The starting design is a nanobody that lies against its target, a gp53-like domain-containing protein from Bacteroides, using all three CDR loops and part of its framework.

Target sequence: SSLGTKAAQIKEQNLGQNGYRKYEDGLLIQWGYMSPNSMNSTTGEQNVFLSTSFYNDTYTVITTVISSHTLPIVKEIVKKYTSYFITKSIQYGTIAGESYGWFAIDKWKL

Starting nanobody: QVQLQESGGGLVQAGGSLRLSCAASGTTGKIILMGWYRQAPGKERELVASIARDGKADYADSVKGRFTISRDNAKNTVYLQMNSLKPEDTAVYYCAVVVITGGINALPYMYWGQGTQVTVSS

Predicted complex (target, then binder):
Amino acid sequence: SSLGTKAAQIKEQNLGQNGYRKYEDGLLIQWGYMSPNSMNSTTGEQNVFLSTSFYNDTYTVITTVISSHTLPIVKEIVKKYTSYFITKSIQYGTIAGESYGWFAIDKWKL
Amino acid sequence: QVQLQESGGGLVQAGGSLRLSCAASGTTGKIILMGWYRQAPGKERELVASIARDGKADYADSVKGRFTISRDNAKNTVYLQMNSLKPEDTAVYYCAVVVITGGINALPYMYWGQGTQVTVSS
């Protein structure tokens, strides 16, 4: 038979600016937007809290920065937990803050 | 505004146990994460343990197997059972909660307790 009849069914969602969608088959996608306001100015690190937990810490995170500056800014993922991850802002060896979007995907259950 | 009442700190001999409690009140939103952080003199504040609404927990490597975090969602209270304590666990322990307030544009905010001293003597 086809991959589970509930594969596309939504279990739970919140479609806000920091939102998520859980599927009955265990897939979880989440997204959000961050300003640098809570960034540690000494380390460049920032906690990014998930709206809901992944099954474990193996999820993939992608960040996107839109910058008007000539030097690129990178949001490195330095640690992942089931309920939040930590970014570090790097601009050519220095700490710089910019707003960014993020997207995360994996499972909320097996 | 969110208020956090911490209890359970103190002085204990190495090998001993303590249980920390923190009750959150005054929230107008959903508490999505509760946890404990600690700060020893001259060190950065670090995560000890956190627990999500569904009970999933994260621990610092240095405390795995010795500390257990739990929460009571009905009482908005988080607990940290600290066993096999070591002098290296000496620090001020801070309760923290993350709350999402408002509508579809709400952002998560982290609130901190005032801290409670834990001292582990050798």

Residues are numbered sequentially along each chain, not by an antibody scheme. The binder's Leu33, Val98, Pro108 and Met110 gather around target Phe49, while framework Tyr37 and Leu47 meet target Tyr84. CDR2 reaches target Ser53 to Tyr55, Tyr81 and Thr82, and CDR3 pairs with the backbone of target Gln17. Every structure and outcome here is computed, and nothing is measured. Each trial alters the parent sequence, the best binder design so far.

Problem: Ala52 in CDR2 grazes target Ser53 and Ser83. What follows from changing Ala52 to Val?

Solution: Predicted binding is far weaker, with no reliable placement on the target. There may be too little room for a branched side chain.

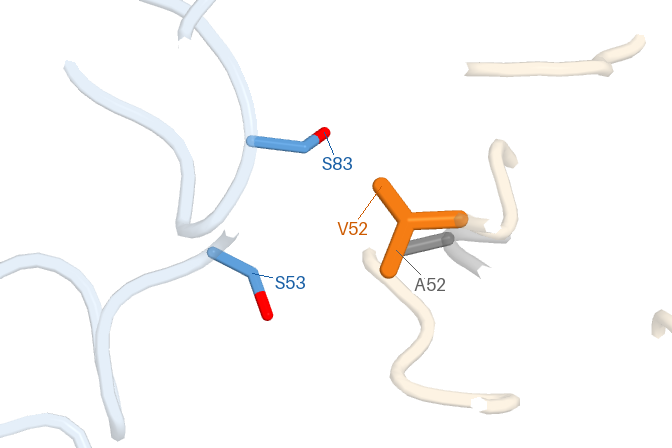
Ala52 to Val near target Ser53 and Ser83, with the old side chain gray, the new one orange and target residues blue. The close-ups each come from a single predicted structure, whose polar contacts are dashed; the text goes by what most predictions agree on, which may be fewer bonds.

Problem: Ser50 in CDR2 brushes target Tyr84. How does Ser50 to Ile fare?

Solution: It weakens predicted binding. Ile50 rests against Tyr84, but binder Leu33 loses that contact, suggesting competition for the ring.

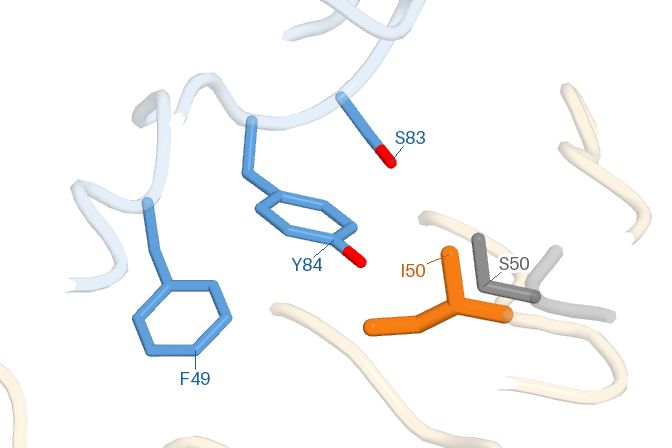
Ser50 to Ile, with target Phe49, Ser83 and Tyr84.

Problem: What happens with Val98 to Met and Met110 to Phe, both at CDR3 positions touching target Phe49?

Solution: Modelled binding is much weaker, and the pose is uncertain. Two larger side chains may crowd the ring, though this trial cannot separate them.

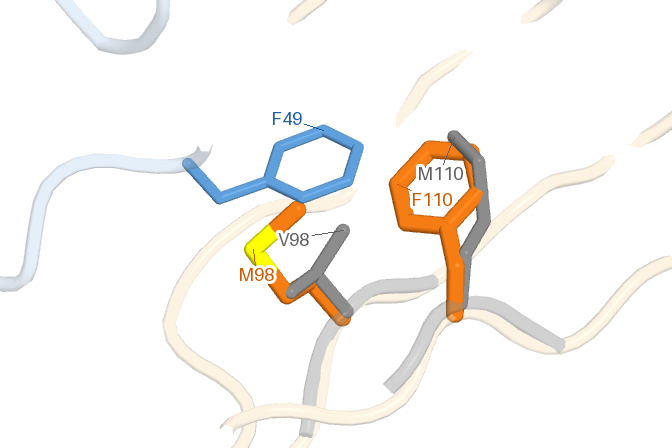
Met110 to Phe and Val98 to Met beside target Phe49, laid onto the earlier design's pose.

Problem: Leu33 in CDR1 contacts target Phe49, Ser83 and Tyr84, and Asp54 in CDR2 skims target Ser53. What do Leu33 to Pro and Asp54 to Thr do?

Solution: They leave predicted binding far weaker, without a dependable pose. Proline may distort the backbone and remove hydrophobic contact, but its effect is not isolated.

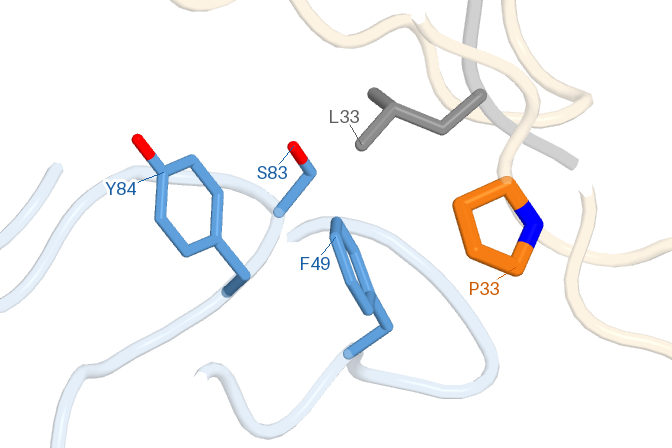
Leu33 to Pro, with target Phe49, Ser83 and Tyr84.

Problem: Ala52 lies near target Ser53 and Ser83, while Asp58 touches target Tyr81 and hydrogen-bonds to target Thr82. What about Ala52 to Tyr with Asp58 to Leu?

Solution: Predicted binding becomes much weaker, and no clear pose emerges. Crowding by tyrosine and loss of aspartate's hydrogen bonds are both plausible causes.

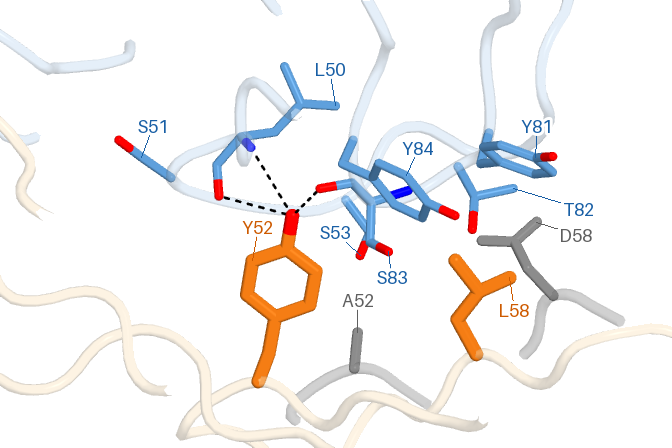
Ala52 to Tyr and Asp58 to Leu, with target Ser53, Tyr81, Thr82 and Ser83.

Problem: In CDR3, Ile104 shares a backbone hydrogen bond with target Gln17, and Ala106 grazes target Asn18. What comes of Ile104 to Tyr and Ala106 to Asn?

Solution: Predicted binding is stronger, and this becomes the parent sequence. Tyr104 keeps the backbone bond and lies against target Gly16 and Gln17. Asn106 contacts target Asn18 and bonds to its backbone, while the backbone of binder Asn105 also bonds to Asn18. Together the changes appear to fasten CDR3 along this polar loop.

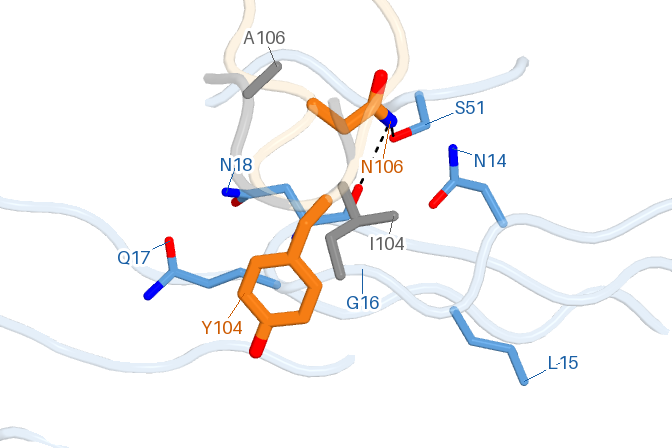
Ile104 to Tyr and Ala106 to Asn, with target Asn14 through Asn18 and Ser51.

Problem: Met110 rests on target Phe49. What does Met110 to Phe do alone?

Solution: Computed binding is weaker. Phe110 still touches Phe49, so the contacts offer no explanation, though a rigid ring may fit less well than an aliphatic chain.

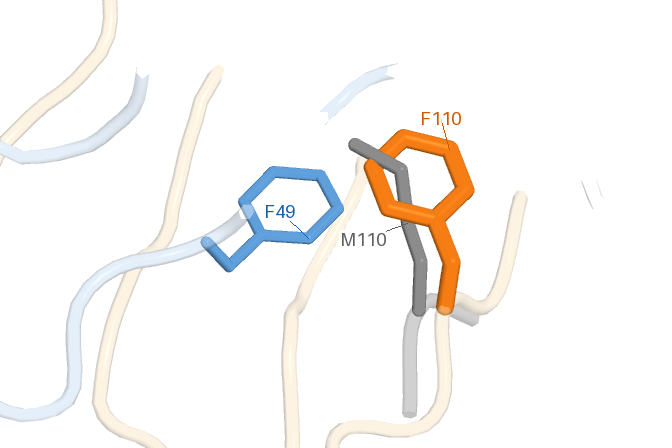
Met110 to Phe beside target Phe49.

Problem: Pro108 also sits against target Phe49. How does Pro108 to Lys fare?

Solution: The change strengthens predicted binding and joins the parent sequence. Lys108 keeps the Phe49 contact and hydrogen-bonds to target Ser51, while the backbone of binder Gly103 gains a bond to target Asn14. Lysine's hydrocarbon stem and polar tip probably suit a ring with a hydroxyl nearby.

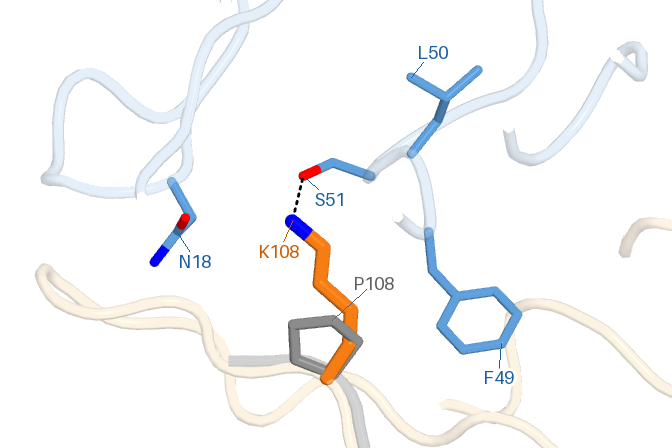
Pro108 to Lys, with target Asn18, Phe49, Leu50 and Ser51.

Problem: Lys56 in CDR2 lies against target Phe54 and Tyr55. What follows from Lys56 to Arg?

Solution: Predicted binding is about unchanged, so the parent sequence stays. Arg56 bonds to the backbones of target Phe54 and Trp108, but binder Asp54 loses a hydrogen bond to target Ser53, perhaps offsetting the gain.

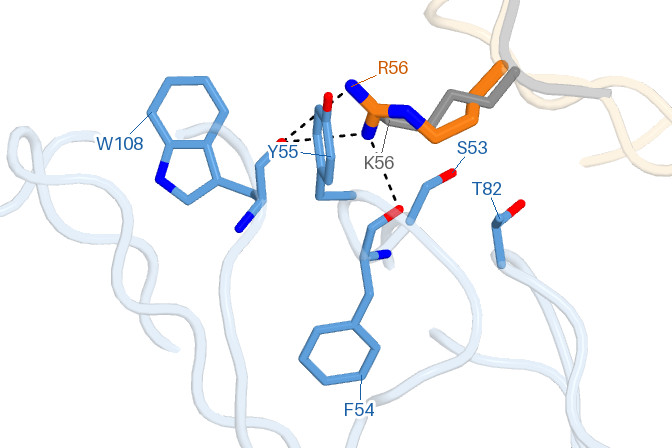
Lys56 to Arg, with target Ser53, Phe54, Tyr55, Thr82 and Trp108.

Problem: Asp54 bonds to target Ser53, Tyr104 lies along target Gly16 and Gln17, Leu107 brushes target Asn18, and Met110 meets target Phe49. What results from Asp54 to Ala, Tyr104 to His, Leu107 to Ile and Met110 to Thr?

Solution: Modelled binding is weaker. Ala54 and Ile107 make no lasting contact, and His104 and Thr110 only skim their partners. These losses seem to outweigh new bonds from binder Lys56 and Asn105.

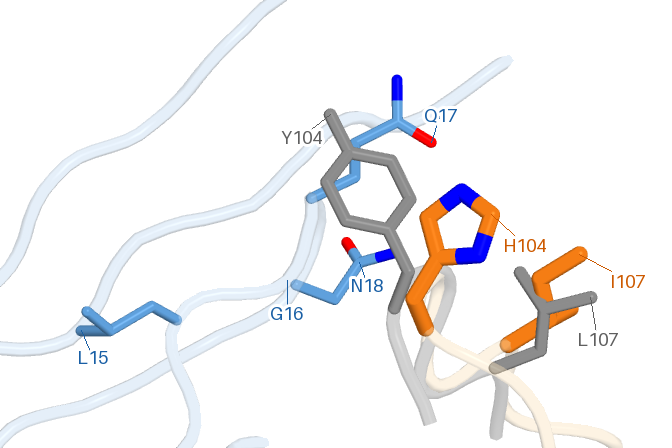
Tyr104 to His and Leu107 to Ile, with target Leu15 through Asn18.

Problem: Ala52 grazes target Ser53 and Ser83, Lys56 meets target Phe54 and Tyr55, Ile100 touches target Ser51, and Met110 contacts target Phe49. What about Ala52 to Ser, Lys56 to Arg, Ile100 to Ser and Met110 to Leu?

Solution: Predicted binding is stronger, and all four enter the parent sequence. Arg56 bonds to the backbones of target Tyr55 and Trp108, and Leu110 stays on Phe49. Ser52 remains in light contact, while Ser100 has no steady partner. Arginine alone makes little difference, so the gain may depend on the other changes or on the combination.

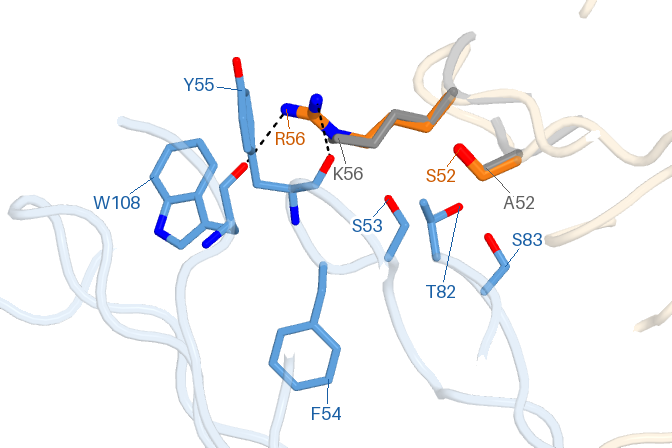
Lys56 to Arg and Ala52 to Ser, with target Ser53, Tyr55, Thr82, Ser83 and Trp108.

Problem: Asp54 bonds to target Ser53, and Lys108 spans target Phe49 and Ser51. What do Asp54 to Asn and Lys108 to Arg do?

Solution: The pair weakens predicted binding. Arg108 adds bonds to the backbones of target Asn18 and Phe49, but Asn54 lacks the Ser53 bond. That loss may matter more, or arginine may carry a cost the contacts do not show.

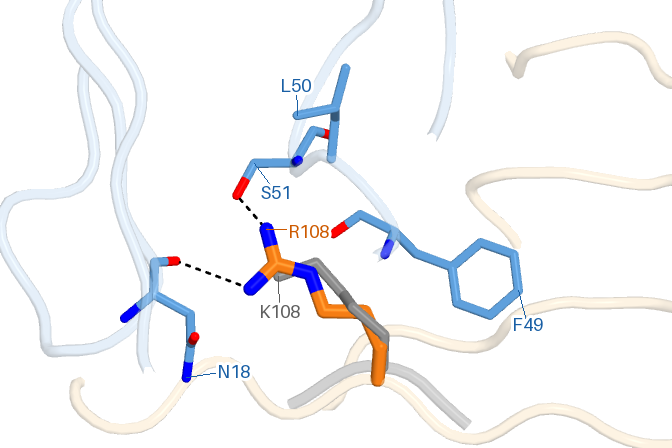
Lys108 to Arg, with target Asn18, Phe49, Leu50 and Ser51.

Problem: Ser52 skims target Ser53 and Ser83, Arg56 bonds to target Tyr55 and Trp108, Val98 touches target Phe49, and Gly103 bonds to target Asn14. How do Ser52 to Thr, Arg56 to Leu, Val98 to Met and Gly103 to Asn fare?

Solution: Computed binding is far weaker, with no trustworthy placement. Leucine cannot make arginine's side-chain bonds, and threonine is branched like the earlier Val52, but any of the four could contribute.

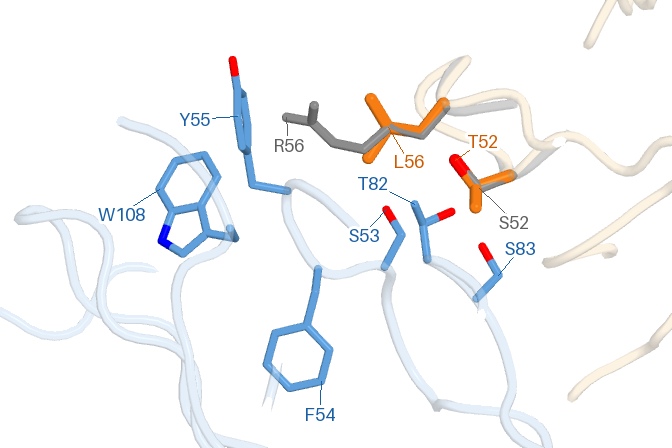
Arg56 to Leu and Ser52 to Thr, laid onto the earlier design's pose near target Ser53, Tyr55, Ser83 and Trp108.

Problem: Leu33 contacts target Phe49, Ser83 and Tyr84, Ser52 brushes target Ser53 and Ser83, Val98 meets target Phe49, and Asn105 bonds to target Asn18. What follows from Leu33 to Val, Ser52 to Asp, Val98 to Thr and Asn105 to Asp?

Solution: Predicted binding is much weaker. Val33 reaches neither aromatic ring, and Asp52 bonds to target Ser53 while binder Asp54 loses that bond. Thr98 and Asp105 retain the old contacts. Thinner hydrophobic cover over the rings is a likely contributor.

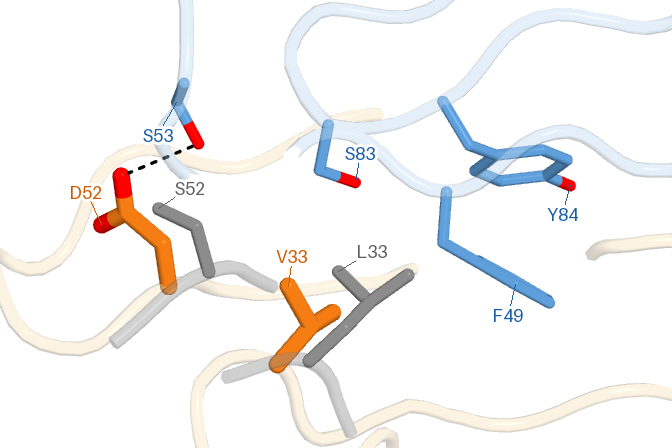
Leu33 to Val and Ser52 to Asp, with target Phe49, Ser53, Ser83 and Tyr84.

Problem: Leu33 lies against target Phe49, Ser83 and Tyr84, and Gly103 bonds through its backbone to target Asn14. What about Leu33 to Gln with Gly103 to Leu?

Solution: Modelled binding turns far weaker, and the pose is unresolved. An amide may suit the aromatic patch poorly, and CDR3 may need glycine's flexibility.

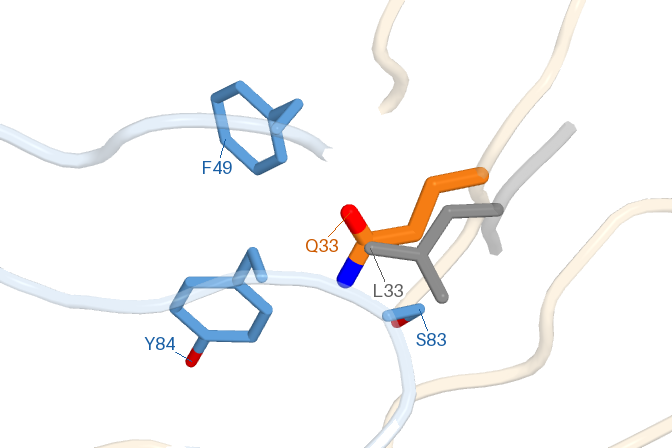
Leu33 to Gln, with target Phe49, Ser83 and Tyr84.

Problem: Ile32 grazes target Leu50 and Ser51, Asp58 holds target Tyr81 and Thr82, Asn105 bonds to target Asn18, and Lys108 spans target Phe49 and Ser51. What comes of Ile32 to Leu, Asp58 to Phe, Asn105 to Gln and Lys108 to Arg?

Solution: The result is far weaker predicted binding. Leu32 stays peripheral, and Gln105 and Arg108 bond to Asn18, but Phe58 loses the Thr82 bonds. Binder Gly103 and Asn106 also lose bonds to target Asn14 and Ser51, respectively. These polar losses probably dominate.

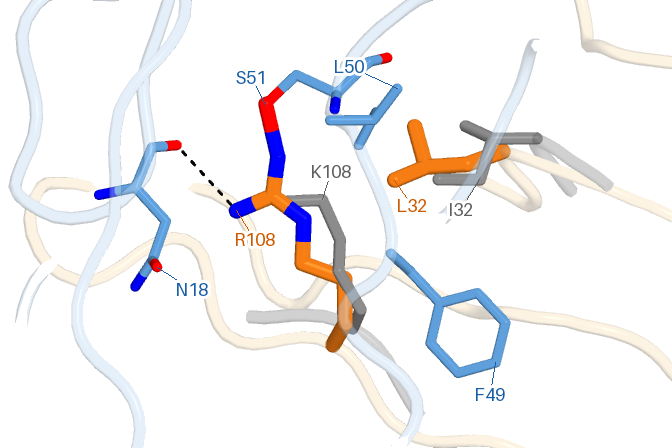
Lys108 to Arg and Ile32 to Leu, with target Asn18, Phe49, Leu50 and Ser51.

Problem: Arg56 bonds to target Tyr55 and Trp108, Asp58 to target Thr82, Tyr104 to target Gln17, and Asn105 to target Asn18. What do Arg56 to Lys, Asp58 to Lys, Tyr104 to Phe and Asn105 to Thr do?

Solution: They make predicted binding much weaker, with no settled pose. Earlier parent sequences accommodate Lys56, so charge reversal at position 58 is a likelier cause, though it is not tested alone.

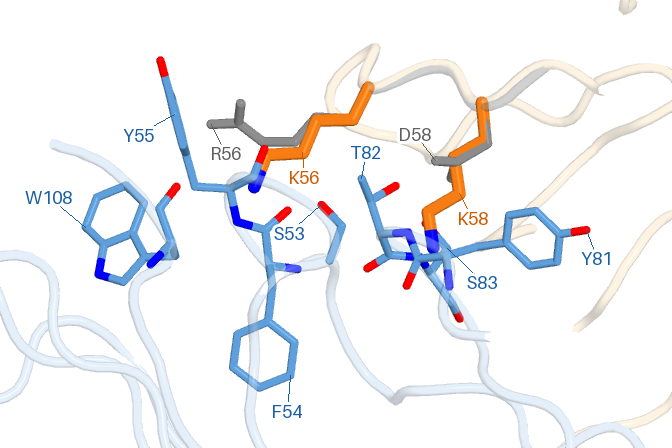
Arg56 to Lys and Asp58 to Lys, laid onto the earlier design's pose near target Tyr55, Tyr81, Thr82 and Trp108.

Problem: Leu33 touches target Phe49, Ser83 and Tyr84, and Gly103 bonds to target Asn14. How do Leu33 to Tyr and Gly103 to Ser fare?

Solution: Computed binding is far weaker. Tyr33 bonds to the backbone of target Leu50 but leaves Tyr84, and Ser103 only brushes Asn14. Binder Asp58 gains bonds to target Ser83, while binder Asp54 loses its bond to target Ser53. The larger ring may shift the interface, or serine may reshape CDR3.

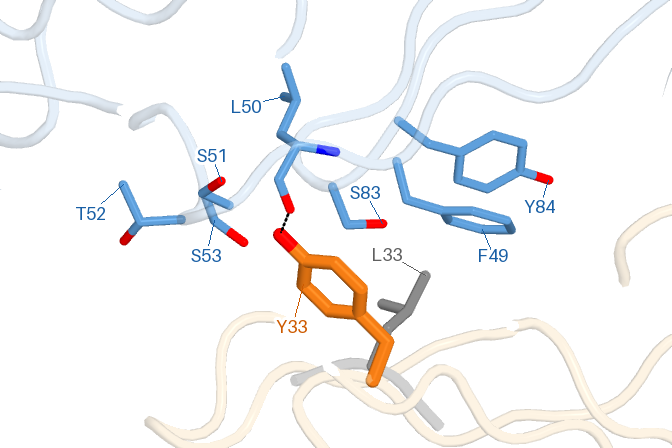
Leu33 to Tyr, with target Phe49, Leu50, Ser53, Ser83 and Tyr84.

The best design carries Ala52 to Ser, Lys56 to Arg, Ile100 to Ser, Ile104 to Tyr, Ala106 to Asn, Pro108 to Lys and Met110 to Leu. Its predicted binding is far stronger than that of the starting design, and its interface is modelled with confidence.

Final nanobody: QVQLQESGGGLVQAGGSLRLSCAASGTTGKIILMGWYRQAPGKERELVASISRDGRADYADSVKGRFTISRDNAKNTVYLQMNSLKPEDTAVYYCAVVVSTGGYNNLKYLYWGQGTQVTVSS

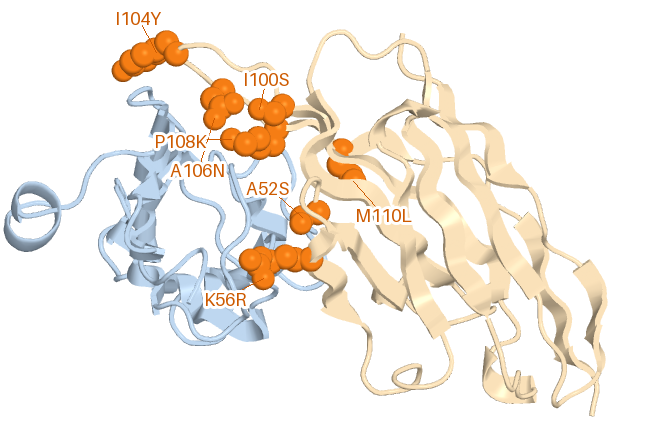
The final complex, with the target pale blue, the binder pale orange and side chains that differ from the start as orange spheres.

The predictions favor moderately sized aliphatic side chains around target Phe49, supplied by binder Leu33, Val98 and Leu110, with Lys108 reaching across to target Ser51. Along the target loop from Asn14 to Asn18, they favor backbone bonds from binder Gly103, Tyr104 and Asn105, with an aromatic ring at 104 and an amide at 106. In CDR2 they favor a small Ala or Ser at 52 and hydrogen-bonding partners: Asp54 for target Ser53, Arg56 for exposed target backbone, and Asp58 for target Thr82. Framework Tyr37 and Leu47 also contact the target but remain untested.

Single changes argue against Val52, Ile50 and Phe110 in the binder. Combined changes suggest, less directly, avoiding Arg108 and replacements of Leu33, Asp54, Asp58, Val98 or Gly103, even when a replacement adds a hydrogen bond.